Researcher: The target is a YafQ family toxin from an Olsenella type II toxin-antitoxin system: MYRLSRTGQFDRDVKACLKRRWEGEALREAIAELANSDVTPIDARMRPHALSGEWKGYRAIHVPSKKLPPKDKWVLVYRVRGSELQLVRTGSHQIYQMK

The starting binder is an antibody Fv, numbered sequentially along each chain: VH: QVQLVQSGAEVKKPGSSVKVSCKASGGTFSDLLISWVRQAPGQGLEWMGWIAIRFDITNYAQKFQGRVIITADESSNTAYMELNSLKSEDTAVYYCAKSLEIYDSSSGFYEFVGLDIWGQGTMVTVSS VL: DIVLTQTPLSLPVSLGDQASISCRSSQSLLDSNGNTYLHWYLQKPGQSPKLLIYKVSNRASGVPDRFSGSGSGTDFTLKISRVEAEDLGVYFCSQEVKGYHPTFGAGTKLELK

Backbone model:
């Protein structure tokens, strides 16, 4: 299991997502899968992918919410560096413009 | 300052279960990473597992996988450790402890390191 | 599992002595992130353990500067420049290397001669 680390902006992003009543349990489950992804591959339905441009070296997944937000609207930006799972940003696709 | 207060001593029979509580005060409970560590009489320390409360993530030592359940109740600011199928060798003092959270200003990341605040311990005696 | 071997297991001292405690790990404790996850704890008689040093050499809050940690890779040392009565007890080293369960050394009992 990776060591968990996060930015202050990630914590603010999570609070903003929860204030919009986005499904916090879906985020926790996604993070739990990412944390264990050194042993068990994450569910392909989360569509993990590398980012490009100003986000080169980072990856994203889609948080598998059921209703709120609608499917594919919730992204989580992360990076694995050595033993660390670094949680960087989460929210709508607008976070890609706000690095 | 965070304080951790544990439930009282217990005497148990082999084959039974025990559930030890760890109540946190003086901080934000959801921010905590709580470990459970035991110490048999006259012995060293043995890590059992932890819970990252914010993420509801648990990690168990292989030795205890399948016998230990670590949970947290945010409404009561209390973490729990349940150990099932007790044996006489499970006789120990059981501690809860929180990880130190440190900020690295150069990277902008927070990480959990070590165990800076410990509960007072709960003696669990398993005897027939 | 990563085994931590402490020496000595018992360290008799007089107050004011310098004390040195060794911890040797069965594997390198250097993480791929560049950190070394080796910590030191003190357990005074009848008390819970207390964090003294984290990541080899960083003193925890409230720990006096007479405590210092050093080392790298597999070999680590805790030093006490002048032992005081409140320093007596059992010292544990601990590791939390990724991919392994946290483990503790067997302890070093610092006691009066």
């Amino acid at each position: 299991m990776y060591r968990l680390s996060r930015t202050g902006q990630f914590d603010r992003d999570v609070k903003a997502c929860l204030k919009r009543r986005w499904e916090g349990e879906a985020l926790r489950e996604a993070i739990a899968e990412l944390a264990n992804s050194d042993v068990t591959p994450i569910d392909a339905r989360m569509r993990p992918h590398a980012l490009s441009g100003e986000w080169k070296g980072y990856r994203a997944i889609h948080v598998p919410s059921k209703k709120l937000p609608p499917k594919d609207k919730w992204v989580l930006v992360y990076r694995v560096r050595g033993s660390e799972l670094q949680l960087v940003r989460t929210g709508s696709h607008q976070i890609y413009q706000m690095k | 300052q965070v304080q951790l207060v544990q439930s009282g001593a217990e005497v148990k029979k082999p084959g039974s279960s025990v559930k030890v509580s760890c109540k946190a005060s003086g901080g934000t409970f959801s921010d905590l990473l709580i470990s459970w560590v035991r110490q048999a009489p006259g012995q060293g320390l043995e890590w059992m597992g932890w819970i990252a409360i914010r993420f509801d993530i648990t990690n168990y030592a292989q030795k205890f996988q399948g016998r230990v359940i670590i949970t947290a109740d945010e409404s009561s600011n209390t973490a729990y450790m349940e150990l099932n199928s007790l044996k006489s060798e499970d006789t120990a003092v059981y501690y809860c402890a929180k990880s130190l959270e440190i900020y690295d200003s150069s990277s902008g990341f927070y990480e959990f390191v070590g165990l800076d605040i410990w509960g007072q311990g709960t003696m669990v005696t398993v005897s027939s | 599992d990563i085994v931590l071997t402490q020496t000595p297991l018992s360290l008799p001292v007089s107050l004011g002595d310098q004390a040195s405690i060794s911890c040797r790990s069965s594997q390198s404790l250097l993480d791929s992130n560049g950190n070394t996850y080796l910590h030191w704890y003190l357990q005074k008689p009848g008390q819970s353990p207390k964090l003294l040093i984290y990541k080899v050499s960083n003193r925890a809050s409230g720990v006096p500067d007479r405590f210092s940690g050093s080392g790298s890779g597999t070999d680590f040392t805790l030093k006490i420049s002048r032992v005081e009565a409140e320093d007596l007890g059992v010292y544990f080293c601990s590791q939390e290397v990724k991919g392994y369960h946290p483990t503790f050394g067997a302890g070093t009992k610092l006691e009066l001669k």

How does it sit?

Modeller: All structures and binding effects here are computed predictions, not laboratory measurements. Heavy-chain CDR-H2 covers target M1 and a hydrophobic patch around L4, F10 and I31. CDR-H3 follows the target's first strand, where heavy-chain E101 forms a salt bridge with target R6. The light-chain loops surround target R3.

Researcher: Do heavy-chain I57L and F109L make it bind more tightly?

Modeller: Yes, predicted binding is far tighter, and this becomes the baseline. Heavy-chain L57 trades target I31 for L4, while L109 keeps most of phenylalanine's contacts, suggesting that a ring is unnecessary there. Light-chain E96 also gains a salt bridge to target R3 as light-chain D31 loses one. Neither swap can be credited alone.

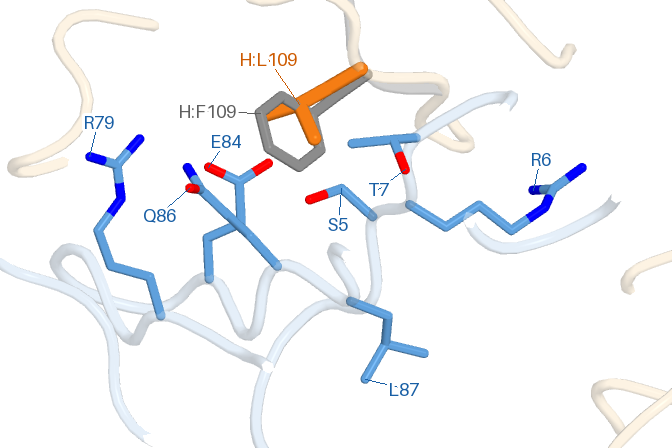
Heavy-chain F109L, old side chain gray and new orange, with target S5, R6, T7 and Q86 in blue. In every panel, a dashed line is a polar contact in that particular model; the text counts only contacts that most of the models share.

Researcher: Do light-chain N33Y and G99I disrupt association?

Modeller: Yes, modelled association suffers badly, so the baseline stays. The tyrosine rests against target R81, which asparagine only grazes, and the isoleucine brushes target M1. Heavy-chain F55 loses target L4, which may outweigh these additions.

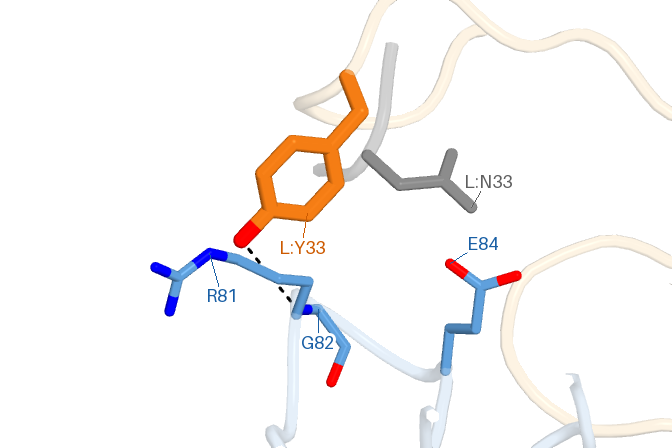
Light-chain N33Y beside target R81, G82 and E84.

Researcher: Do heavy-chain T58D and Y110W with light-chain E96I reduce affinity?

Modeller: Yes, predicted affinity falls sharply, and the swaps are dropped. The variant has no reliable placement to inspect. Isoleucine cannot keep glutamate's salt bridge to target R3, which is one possible cause.

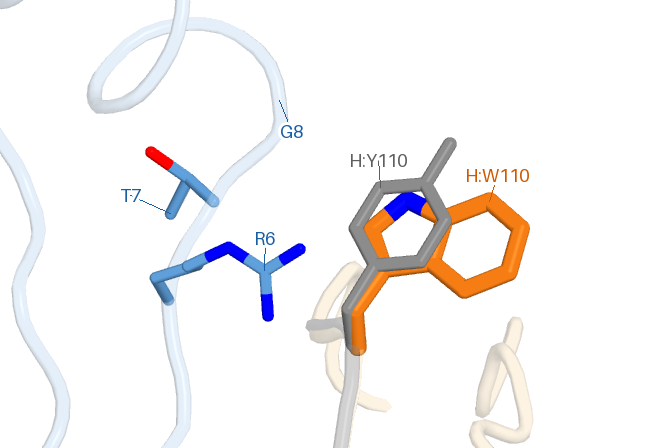
Heavy-chain Y110W with target R6, T7 and G8.

Researcher: What do heavy-chain F55I and N59P with light-chain Y37F do to binding?

Modeller: They greatly weaken predicted binding and are left behind. Heavy-chain I55 touches target R28 and I31 but loses L4 and F10, perhaps lacking the ring's reach into that patch. The other two positions keep their partners, target M1 and R3.

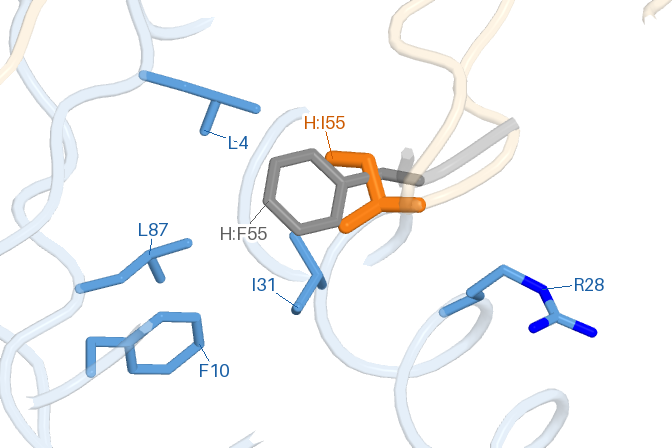
Heavy-chain F55I among target L4, F10, R28 and I31.

Researcher: True or false: heavy-chain F55M and L109Q strengthen binding.

Modeller: False; computed binding is much weaker, and the baseline stands. The pose is too uncertain to explain why. A flexible methionine may fill the hydrophobic patch less well, or polar glutamine may suit leucine's place along target S5 to T7 poorly.

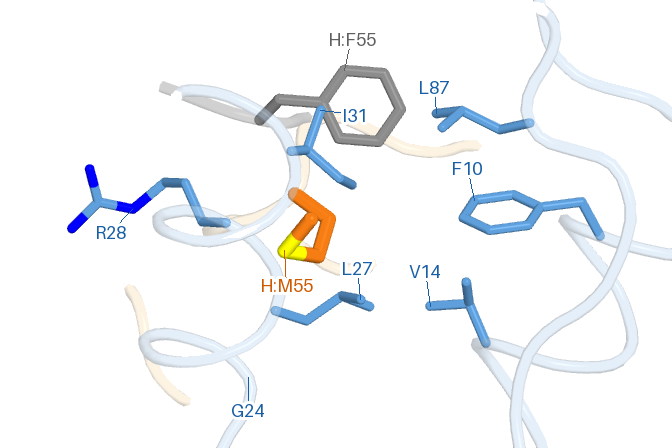
Heavy-chain F55M with target F10, R28, I31 and L87.

Researcher: Would you expect heavy-chain E111W with light-chain N33H and E96Q to help engagement?

Modeller: No, they are expected to hinder it severely, so none is kept. No dependable pose emerges. Tryptophan removes a negative charge near target E84, but glutamine removes the one pairing with target R3, plausibly a greater cost.

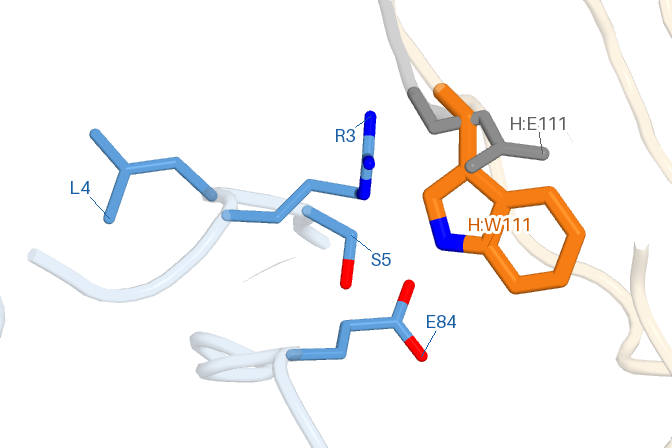
Heavy-chain E111W, laid onto the baseline pose, with target R3, L4, S5 and E84.

Researcher: Does the light-chain G99Y and Y100Q variant bind more tightly than the baseline?

Modeller: No, predicted binding is essentially unchanged, so the baseline remains. Neither position has a steady contact beforehand. Light-chain Y99 now skims target M1 and Q100 lies against target R3, apparently without net benefit.

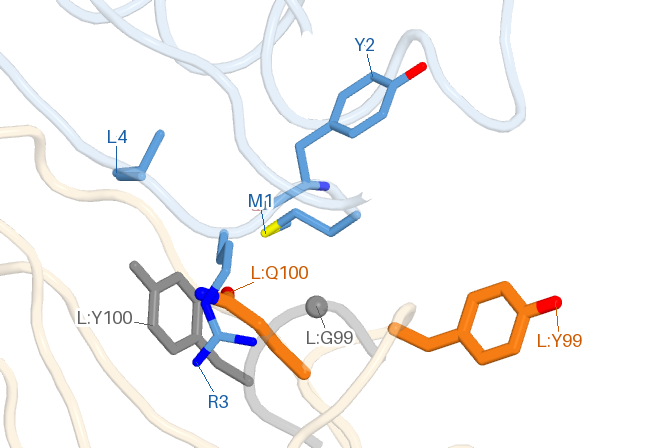
Light-chain G99Y and Y100Q near target M1, Y2 and R3.

Researcher: Do heavy-chain F55Y and light-chain E96R disrupt association?

Modeller: Yes, strongly in the prediction, and both are discarded. The salt bridge to target R3 gives way to two neighbouring positive charges, and new bonds from light-chain D31 and Y37 apparently cannot compensate. The heavy-chain tyrosine also loses target F10, perhaps because its hydroxyl suits that nonpolar patch poorly.

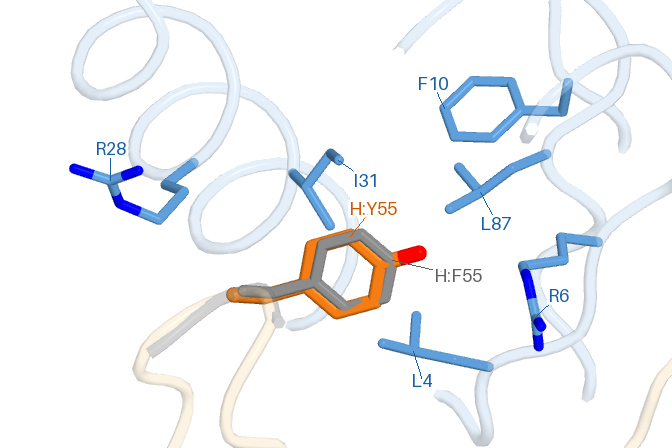
Heavy-chain F55Y among target L4, F10 and I31.

Researcher: Do heavy-chain R54K and Y110S with light-chain Y100P reduce affinity?

Modeller: No, predicted affinity seems steady, and the baseline is unchanged. The lysine lightly touches target D11 and R28, where arginine sits near the like-charged R6, and the proline meets target R3. The serine loses target G8 but keeps the backbone hydrogen bond to R6, which needs no aromatic ring.

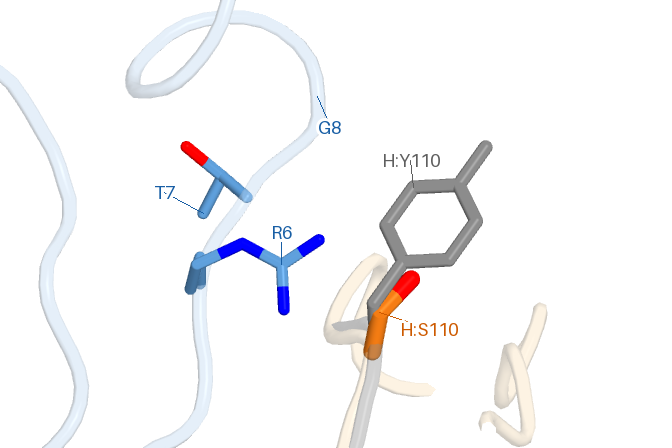
Heavy-chain Y110S beside target R6, T7 and G8.

Researcher: What do light-chain N33A and E96F do to binding?

Modeller: They weaken modelled binding greatly and are not retained. The alanine sits against target R81. The phenylalanine touches target R3 and keeps the backbone hydrogen bond, so the missing salt bridge is a likely cause.

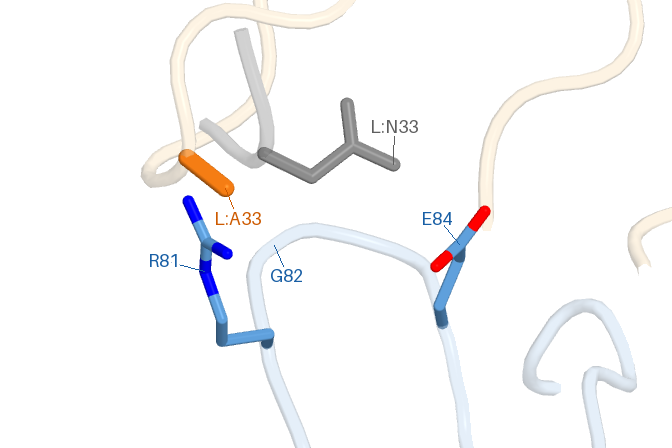
Light-chain N33A beside target R81, G82 and E84.

Researcher: True or false: heavy-chain E101Y and Y110Q with light-chain Y100I strengthen binding.

Modeller: False; predicted binding is far weaker, so this step is set aside. The binder cannot be placed with confidence. Losing the salt bridge from heavy-chain E101 to target R6 may matter, though that swap is not isolated.

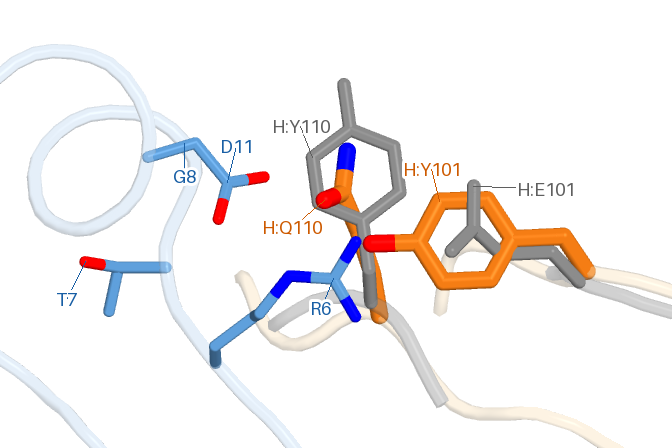
Heavy-chain E101Y and Y110Q with target R6, T7, G8 and D11.

Researcher: Would you expect heavy-chain W50L, N59M and Y110Q to help engagement?

Modeller: No, they are predicted to hinder it, and the baseline holds. The leucine and methionine still touch target M1, while the glutamine keeps the backbone bond to target R6 but loses G8. With other contacts gained, the explanation is unclear; leucine may cover M1 less fully than tryptophan.

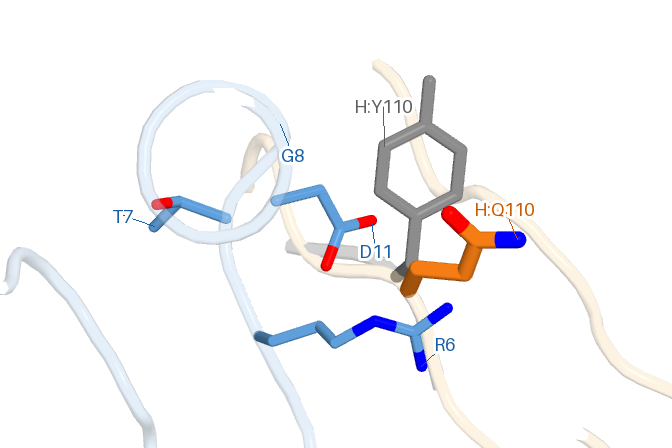
Heavy-chain Y110Q beside target R6, T7 and G8.

Researcher: Does heavy-chain F112V with light-chain E96L and V97I give tighter binding?

Modeller: No; computed binding is far weaker, and nothing carries forward. The new contacts cannot be trusted. In the baseline, heavy-chain F112 only grazes target R3 and R6 and light-chain V97 has no steady partner, so suspicion again falls on the lost glutamate.

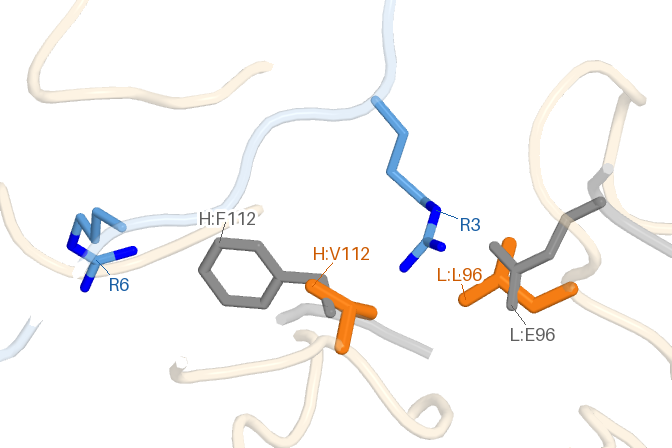
Light-chain E96L and heavy-chain F112V with target R3 and R6.

Researcher: Do heavy-chain R54K and F112H with light-chain H101R disrupt association?

Modeller: No, predicted association improves, and all three enter the baseline. Heavy-chain K54 forms a salt bridge with target D11, though still near the positive R6. Heavy-chain H112 turns a glancing contact into a backbone hydrogen bond with target R3. Light-chain position 101 has no steady target contact either way. R54K also appears in an earlier neutral step, so it may not suffice alone.

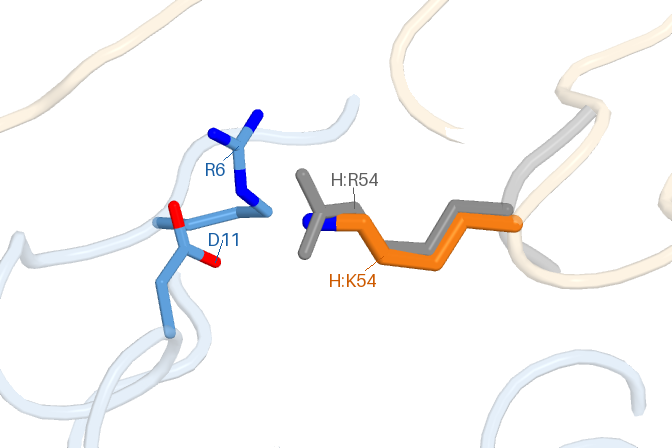
Heavy-chain R54K with target R6 and D11.

Researcher: Do heavy-chain Y110Q and E111T reduce affinity?

Modeller: No, modelled affinity seems steady, and neither is adopted. The threonine gives up a salt bridge to target R3 but removes the like charge near target E84, hydrogen-bonds to the L4 backbone and touches S5. The glutamine keeps the backbone bond while losing tyrosine's packing against target R6 and G8. Gains and losses may cancel.

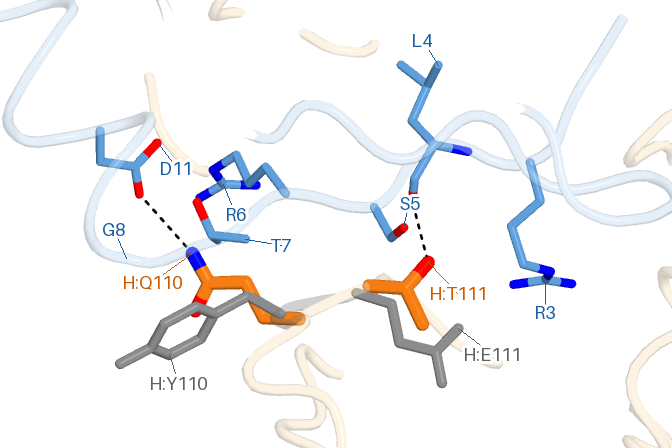
Heavy-chain Y110Q and E111T along target R3 to G8.

Researcher: What do heavy-chain A52D and E111T do to binding?

Modeller: They strengthen predicted binding and join the baseline. The threonine again meets target L4 and S5, this time with heavy-chain Y110 intact. The aspartate just reaches target L4, where alanine has no steady contact. Heavy-chain L57 regains target L4, and K54 no longer crowds target R6. The advantage over the previous step could come from the aspartate, the retained tyrosine or both.

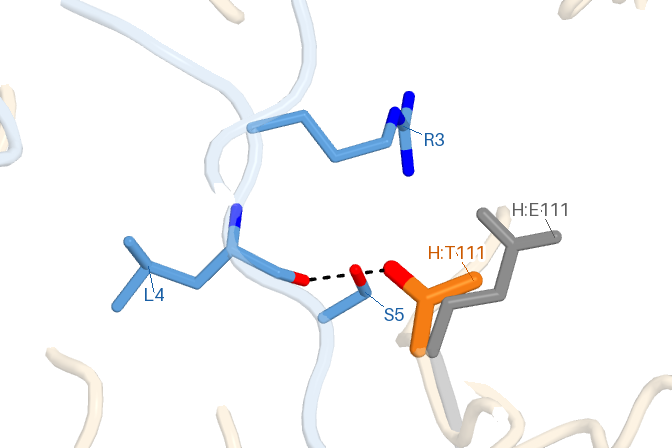
Heavy-chain E111T beside target R3, L4 and S5.

Researcher: Which design is best overall?

Modeller: This latest baseline, with a confident interface and far better predicted binding than the start. It carries heavy-chain A52D, R54K, I57L, F109L, E111T and F112H, plus light-chain H101R: VH: QVQLVQSGAEVKKPGSSVKVSCKASGGTFSDLLISWVRQAPGQGLEWMGWIDIKFDLTNYAQKFQGRVIITADESSNTAYMELNSLKSEDTAVYYCAKSLEIYDSSSGLYTHVGLDIWGQGTMVTVSS VL: DIVLTQTPLSLPVSLGDQASISCRSSQSLLDSNGNTYLHWYLQKPGQSPKLLIYKVSNRASGVPDRFSGSGSGTDFTLKISRVEAEDLGVYFCSQEVKGYRPTFGAGTKLELK

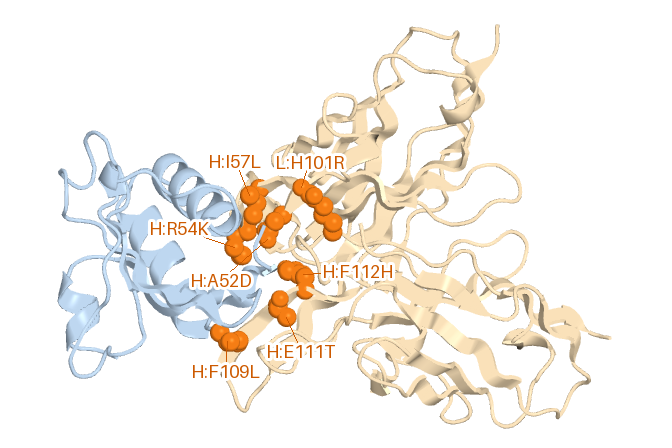
The final complex, target pale blue and binder pale orange, with side chains that differ from the start as orange spheres.

Researcher: What does this target want from a binder?

Modeller: The predictions favor acids facing the arginines of its first strand: light-chain E96 for target R3 and heavy-chain E101 for target R6. They favor hydrophobic cover too, with heavy-chain F55 on target L4, F10 and I31, and heavy-chain W50 and L57 over target M1. Along the strand, they favor heavy-chain L109 for packing, with Y110, a small polar T111 and H112 making hydrogen bonds that involve backbone atoms.

Because the swaps come in groups, individual preferences remain inferences. Still, every variant replacing light-chain E96 or heavy-chain F55 is predicted to bind far worse. The predictions argue against neutralizing or reversing that acid, replacing that ring or making it polar, and relying on extra contacts from light-chain positions 33, 99 and 100.